Biochemist: Which surface of the target does this minibinder cover?

Structural biologist: A largely helical face of the fertility inhibition protein FinO, rich in arginine and lysine, with some hydrophobic patches. All structures and binding effects here are computed rather than measured.

Biochemist: The target is MSERPVLTLKRRPAAETAASEASGNTAPVMRRRRTVVVVAPDPRKQKKQAKKDAEKAAEAARKAAAKEERRRQWLLKNARPPKPVKAPVRPPRPVRLIPVADALRVLAECWPQLFNPELPLRLMKTGIREEMVADIVARQLPVSMKQLRRCLRSLTRSEGYLNATLTGSVRYGLDGKPAGVVTEEEYRLSRLRLEKLLKRREHVRAER

The starting binder is DSSSSTARRLARELLRAMERMRENGNISTFIAFEDALDEMEDFVDENDDDSDELDAFLNVAWLDFDLFLAALLSS

The predicted pose of the binder on its target:
Amino acid sequence: MSERPVLTLKRRPAAETAASEASGNTAPVMRRRRTVVVVAPDPRKQKKQAKKDAEKAAEAARKAAAKEERRRQWLLKNARPPKPVKAPVRPPRPVRLIPVADALRVLAECWPQLFNPELPLRLMKTGIREEMVADIVARQLPVSMKQLRRCLRSLTRSEGYLNATLTGSVRYGLDGKPAGVVTEEEYRLSRLRLEKLLKRREHVRAER
Amino acid sequence: DSSSSTARRLARELLRAMERMRENGNISTFIAFEDALDEMEDFVDENDDDSDELDAFLNVAWLDFDLFLAALLSS
Repeated sequence: MSERPVLTLKRRPAAETAASEASGNTAPVMRRRRTVVVVAPDPRKQKKQAKKDAEKAAEAARKAAAKEERRRQWLLKNARPPKPVKAPVRPPRPVRLIPVADALRVLAECWPQLFNPELPLRLMKTGIREEMVADIVARQLPVSMKQLRRCLRSLTRSEGYLNATLTGSVRYGLDGKPAGVVTEEEYRLSRLRLEKLLKRREHVRAER
Repeated sequence: DSSSSTARRLARELLRAMERMRENGNISTFIAFEDALDEMEDFVDENDDDSDELDAFLNVAWLDFDLFLAALLSS
């Protein structure tokens, strides 16, 4: 007896249905829906219904936004004022960054036109994280979102990356082509971030 | 348990830093936002316990970080 009808979980071949959706040429259930749609509901009635649906969706979005804002305000009010303050100033914990070389190795497998562990670091274009996330999904790359965050934190906090962030330096996209330059404001911010990084390392050493 | 309490505190501090950045976007509030993000990431790495909720929150928070940075630098 084959358990074919039942459990079937793995046996549900490509499942079926409902869905497979089929690209729908005509094979799938969509065929039936296509036929019915031709019955041409009254355009005026459809337009009125669509307007009603749009108004309901807009109201729901407005209510959801208001609910989220009230939740945010509640959290701010009921988070203890930061002033009690003497929540003991915990010494800053060591930053747990993976080695830059490991981050580059992971990134170079996905985007070798931009990342190469054997070459000096290249600066990334602004907004590259969204592009990376989209590309991971589109190509089903074997990098989790957590792994991506860890690699990017390690790279952009490295002394070499921050020191390379000089006004006029070229930024590169995932395809390895120039995609912007470092502005004076970016340089100033990079210097502040580098100073904080060096102070944090010094503080950790002093506390050992 | 104590780890859960710490995660909630860090999430509130991060949300507060985001709100301060939104209210008064400048280099100081941006750096405080980055610090709050780093502290949360250090917590996630130390505890090796990243719920899907916390992971999703951090993914969104880093995208917001990029948007705030772009806005700060364009003014």

Substitutions always refer to the binder. What does p.Leu73Ile do?

Structural biologist: Leu73, in the third helix, rests against the target's Glu185 and Glu186. The result is a predicted gain, making this the incumbent, our best so far. Ile73 keeps Glu186 and adds a backbone hydrogen bond to target Thr183. The binder also shifts, so the benefit may come from overall fit.

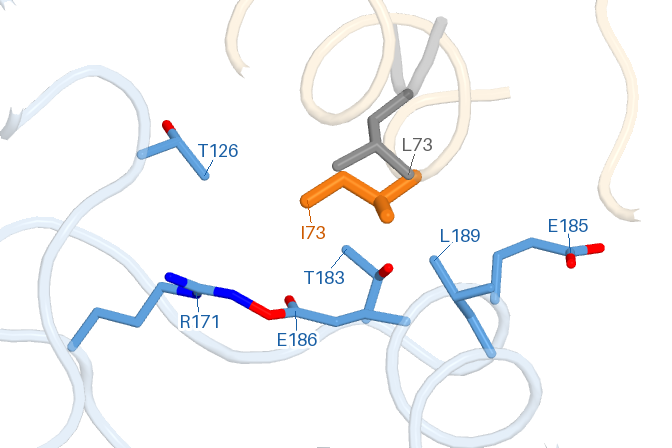
p.Leu73Ile near target Thr183, Glu185 and Glu186, with the old side chain gray, the new one orange and target residues blue. Here and below, any dashes link polar atoms that lie close in one sampled model; the text counts only contacts that most of the models share.

Biochemist: And p.Glu39Trp + p.Asn59Asp + p.Trp62Val?

Structural biologist: Glu39, in the second helix, grazes target Arg93. In the third, Asn59 touches target Met145 and hydrogen-bonds to Arg149, while Trp62 lies against Arg129, Arg149 and Arg153. A large predicted loss follows, with no reliable placement of the binder. Removing the broad indole ring could matter, but the substitutions aren't separated.

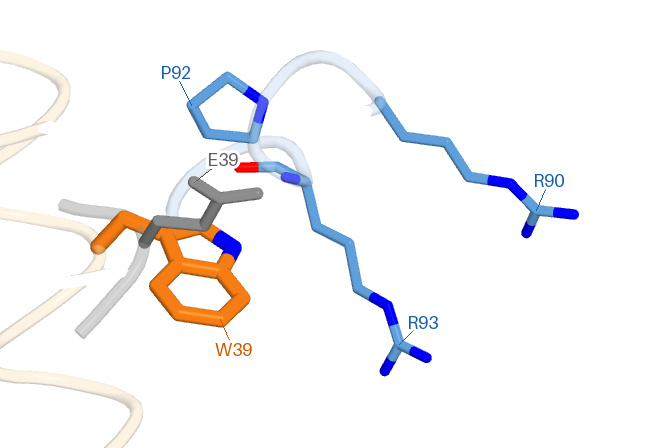
p.Glu39Trp near target Arg90, Pro92 and Arg93.

Biochemist: What about p.Leu63Arg?

Structural biologist: Leu63 contacts target Arg129 and Glu130. The prediction is essentially unchanged, so leucine stays. Arg63 forms a salt bridge with Glu130 but leaves Arg129, perhaps an even trade.

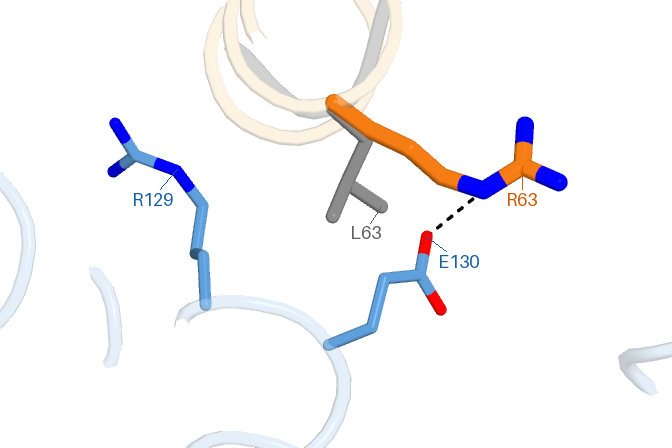
p.Leu63Arg beside target Arg129 and Glu130.

Biochemist: How does p.Asp35Asn + p.Glu46Arg + p.Asp55Asn fare?

Structural biologist: Asp35 and Asp55 form salt bridges with target Lys196 and Arg149, respectively; Glu46 has no stable partner in the incumbent. Together they give a predicted gain, and all are carried forward. The asparagines hydrogen-bond to the same partners, and Arg46 only brushes the target loop around Arg93. The binder resettles, with Trp62 reaching target Met145, Leu148 and the Arg129 backbone. That seating may explain why shedding negative charge works against a basic surface, though no single substitution can be credited.

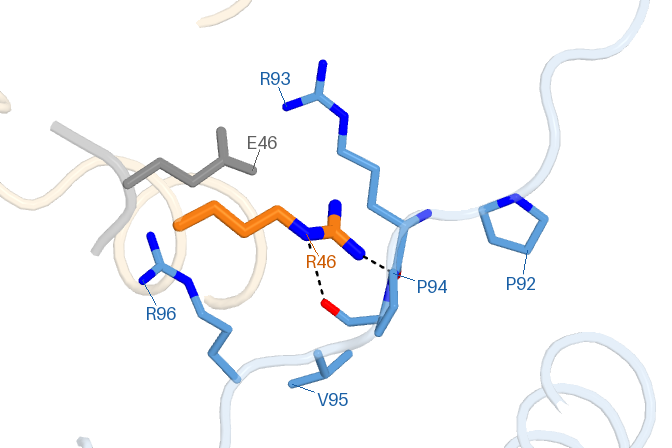
p.Glu46Arg beside target Arg93, Pro94 and Arg96.

Biochemist: Then p.Trp62Gln?

Structural biologist: Trp62 now nestles among target Arg129, Met145, Leu148, Arg149 and Leu152. Here we get a predicted loss. Gln62 retains only Arg129, probably because a smaller, polar side chain cannot fill this hydrophobic site.

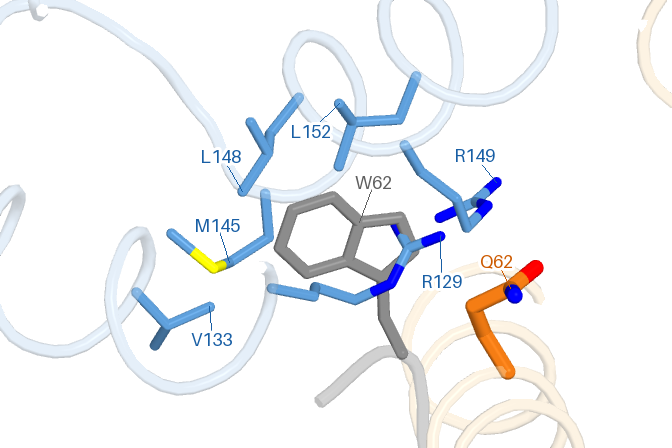
p.Trp62Gln among target Arg129, Met145, Leu148, Arg149 and Leu152.

Biochemist: What happens with p.Glu34Tyr + p.Asp50Tyr + p.Glu53Ile?

Structural biologist: Glu34 pairs with target Arg193, Asp50 reaches from a loop to Lys146, and Glu53 skims the target's Trp74. The predicted loss is large, and no trustworthy arrangement emerges. Giving up those salt bridges is a plausible cause, but individual effects are unknown.

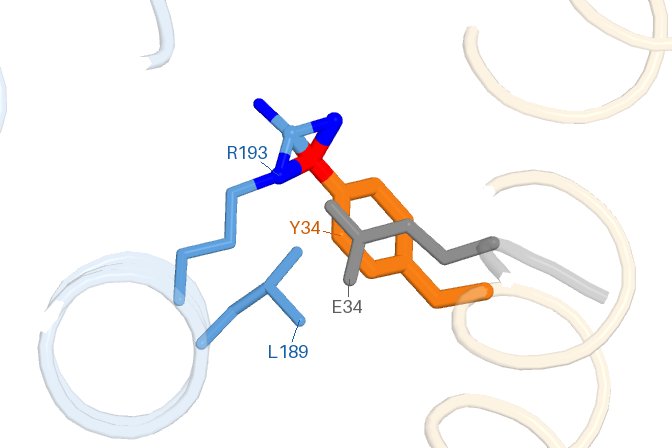
p.Glu34Tyr near target Leu189 and Arg193.

Biochemist: And p.Leu63Gly?

Structural biologist: Leu63 still leans on target Arg129 and Glu130. This brings a large predicted loss. Gly63 makes no lasting contact, and neighboring Trp62 lets go of target Met145 and Leu148. Since arginine was tolerated, the position seems to need a substantial side chain that supports a helix; glycine provides neither bulk nor rigidity.

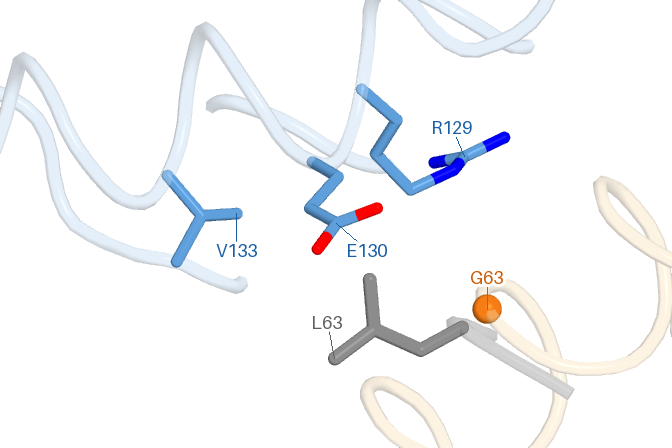
p.Leu63Gly near target Arg129, Glu130 and Val133.

Biochemist: What of p.Asn26Ser + p.Ile27Val + p.Asp38Glu?

Structural biologist: Asn26, in a loop, has no regular partner; Ile27 touches target Glu185; Asp38 bridges to Arg153, Arg157 and Lys196. The predicted outcome is level, and the incumbent stands. Ser26 stays free, Val27 keeps Glu185, and Glu38 exchanges Arg153 for Arg200. These conservative changes apparently preserve the local chemistry.

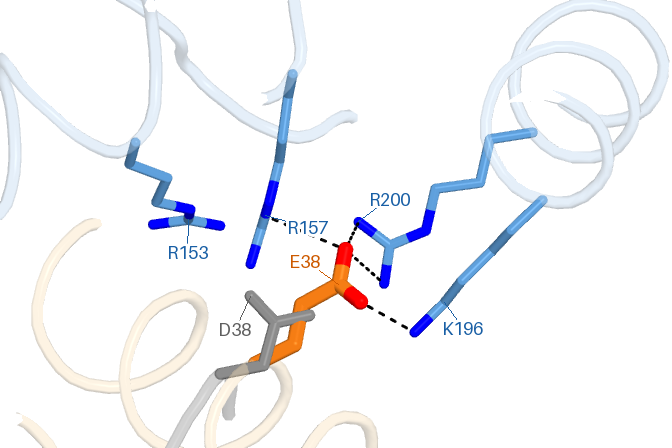
p.Asp38Glu among target Arg153, Arg157, Lys196 and Arg200.

Biochemist: How about p.Phe43His + p.Trp62Tyr + p.Asp66Glu?

Structural biologist: Phe43 makes no consistent target contact, and Trp62 occupies its hydrophobic site. Asp66 forms a salt bridge with target Arg129 and hydrogen-bonds to the backbone of Ile128 and Arg129. The combination produces a large predicted loss. His43 remains unengaged, Tyr62 touches only Arg129 and Arg149, and Glu66 keeps the salt bridge without the backbone bonds. Glutamate may be too long for that geometry, though it isn't tested alone.

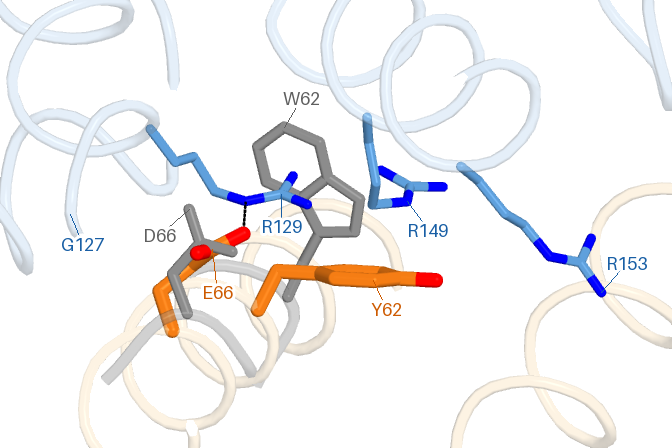
p.Trp62Tyr + p.Asp66Glu near target Gly127, Arg129 and Arg149, with the old binder overlaid on the new pose.

Biochemist: And p.Asp38Glu by itself?

Structural biologist: Asp38 sits amid target Arg153, Arg157 and Lys196. There is no appreciable predicted change. Glu38 holds only Arg157, while binder Asp48 picks up target Arg93. Either acid seems to serve here.

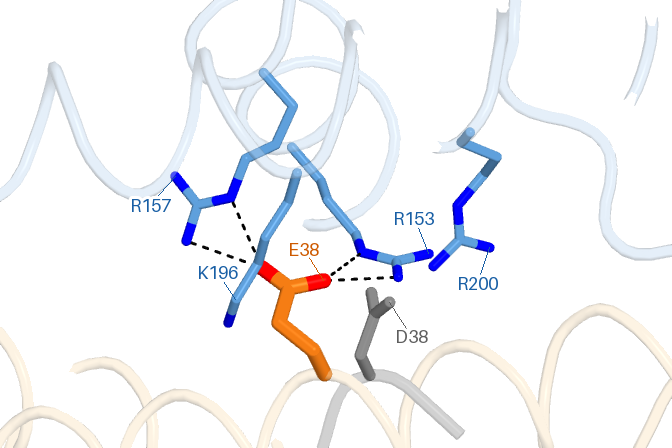
p.Asp38Glu near target Arg153, Arg157, Lys196 and Arg200.

Biochemist: What does p.Leu15Ala do?

Structural biologist: Leu15, in the first helix, meets the target's Leu75. The prediction holds steady. Ala15 loses that contact, suggesting it contributes little.

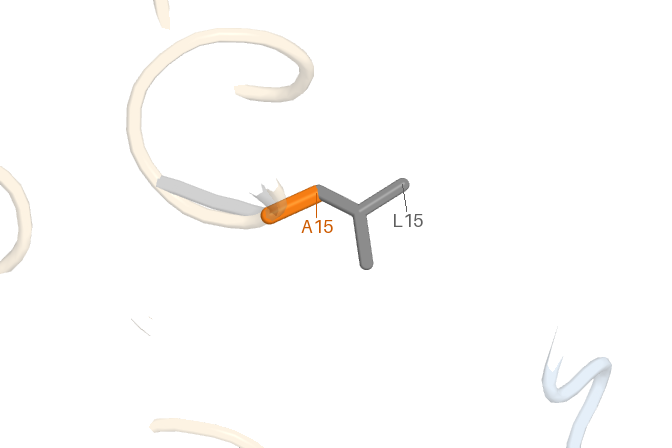
p.Leu15Ala, with the old binder overlaid on the new pose and no target residue close enough to draw.

Biochemist: And p.Trp62Tyr alone?

Structural biologist: Trp62 spans the site between target Arg129 and Arg149. This trial shows a predicted loss. Tyr62 keeps those arginines but misses Met145, Leu148, Leu152 and the backbone hydrogen bond. As with glutamine, the replacement probably cannot match the indole's reach. The earlier combination fared worse still, suggesting that p.Phe43His, p.Asp66Glu or both added to the cost.

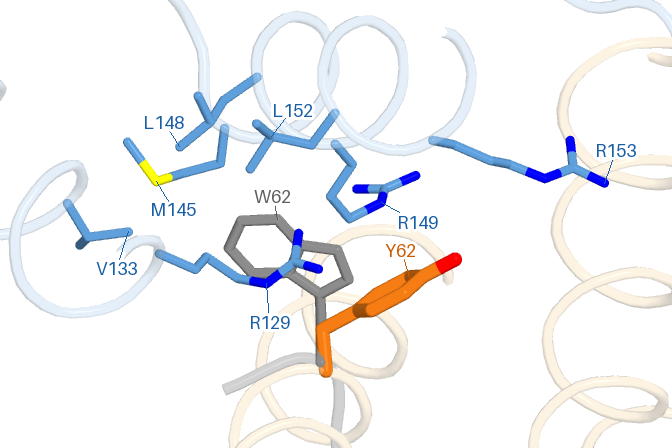
p.Trp62Tyr among target Arg129, Met145, Leu148, Arg149 and Leu152.

Biochemist: What about p.Arg12Glu?

Structural biologist: Arg12, also in the first helix, touches target Asn78. Reversing its charge is neutral in the prediction. Glu12 finds no steady partner, so this contact too looks dispensable.

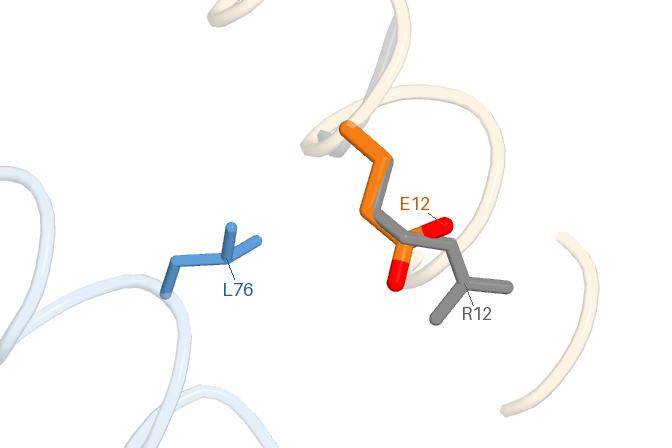
p.Arg12Glu near target Leu76, with the old binder overlaid on the new pose.

Biochemist: Then p.Glu53Phe?

Structural biologist: Glu53, in the third helix, only grazes the target's Trp74. A predicted loss results. Phe53 reaches the target's Leu75, but the binder moves and Trp62 loses target Met145, Leu148 and its backbone bond. The new contact may come at the expense of a more valuable one.

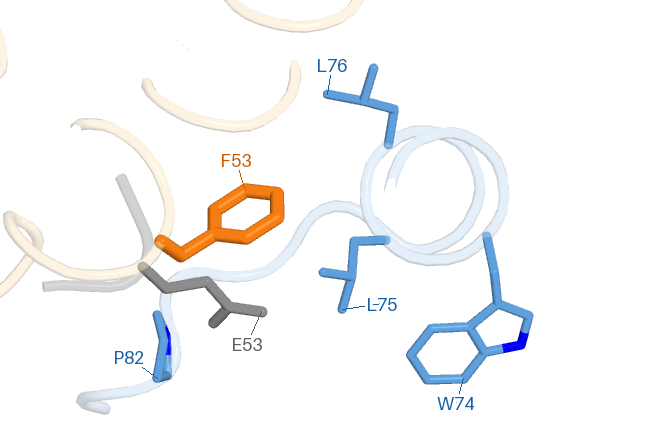
p.Glu53Phe near target Trp74, Leu75 and Leu76.

Biochemist: And p.Asp42Tyr?

Structural biologist: Asp42, in the second helix, forms salt bridges with target Arg153 and Arg200. This one carries a large predicted loss. Tyr42 lies against target Pro94 instead, and Trp62 slips away from Met145, Leu148 and Leu152. The acid probably helps hold the binder in register.

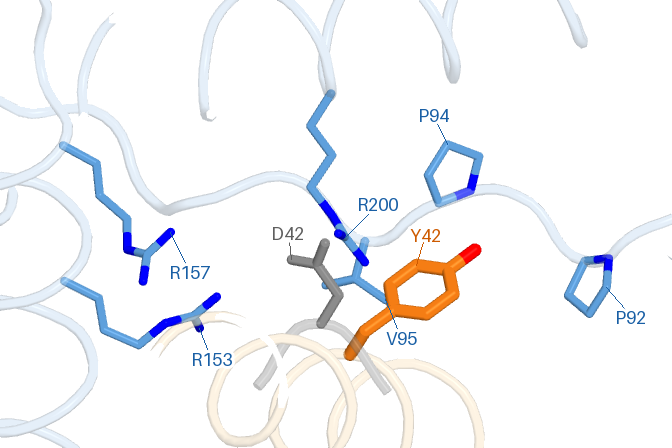
p.Asp42Tyr near target Pro94, Arg153 and Arg200.

Biochemist: Which design is best overall?

Structural biologist: The one carrying p.Asp35Asn + p.Glu46Arg + p.Asp55Asn + p.Leu73Ile, a large predicted gain over the start, with a confidently modelled interface.

Its sequence is DSSSSTARRLARELLRAMERMRENGNISTFIAFENALDEMEDFVDRNDDDSDELNAFLNVAWLDFDLFLAALISS

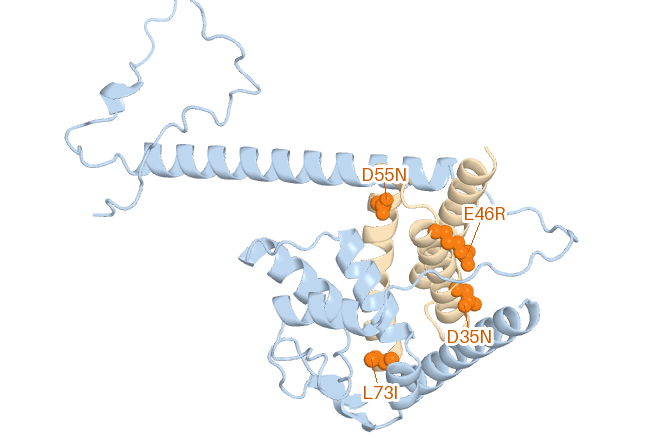
The final complex, with the target pale blue, the binder pale orange and side chains differing from the start as orange spheres.

Biochemist: So what does this target want from a binder?

Structural biologist: The predictions favor tryptophan at binder position 62, reaching target Met145, Leu148 and Leu152, with leucine or arginine beside it at 63 and isoleucine over leucine at 73. They favor acids facing the basic surface: Asp42, either acid at 38 and, less certainly, Glu34, Asp50 and Asp66. More negative charge isn't automatically better, since asparagines at 35 and 55 work alongside Arg46. Positions 12 and 15 appear forgiving. They argue against smaller residues at 62, glycine at 63, tyrosine at 42 and phenylalanine at 53, all of which disturb the modelled contacts at the tryptophan's site.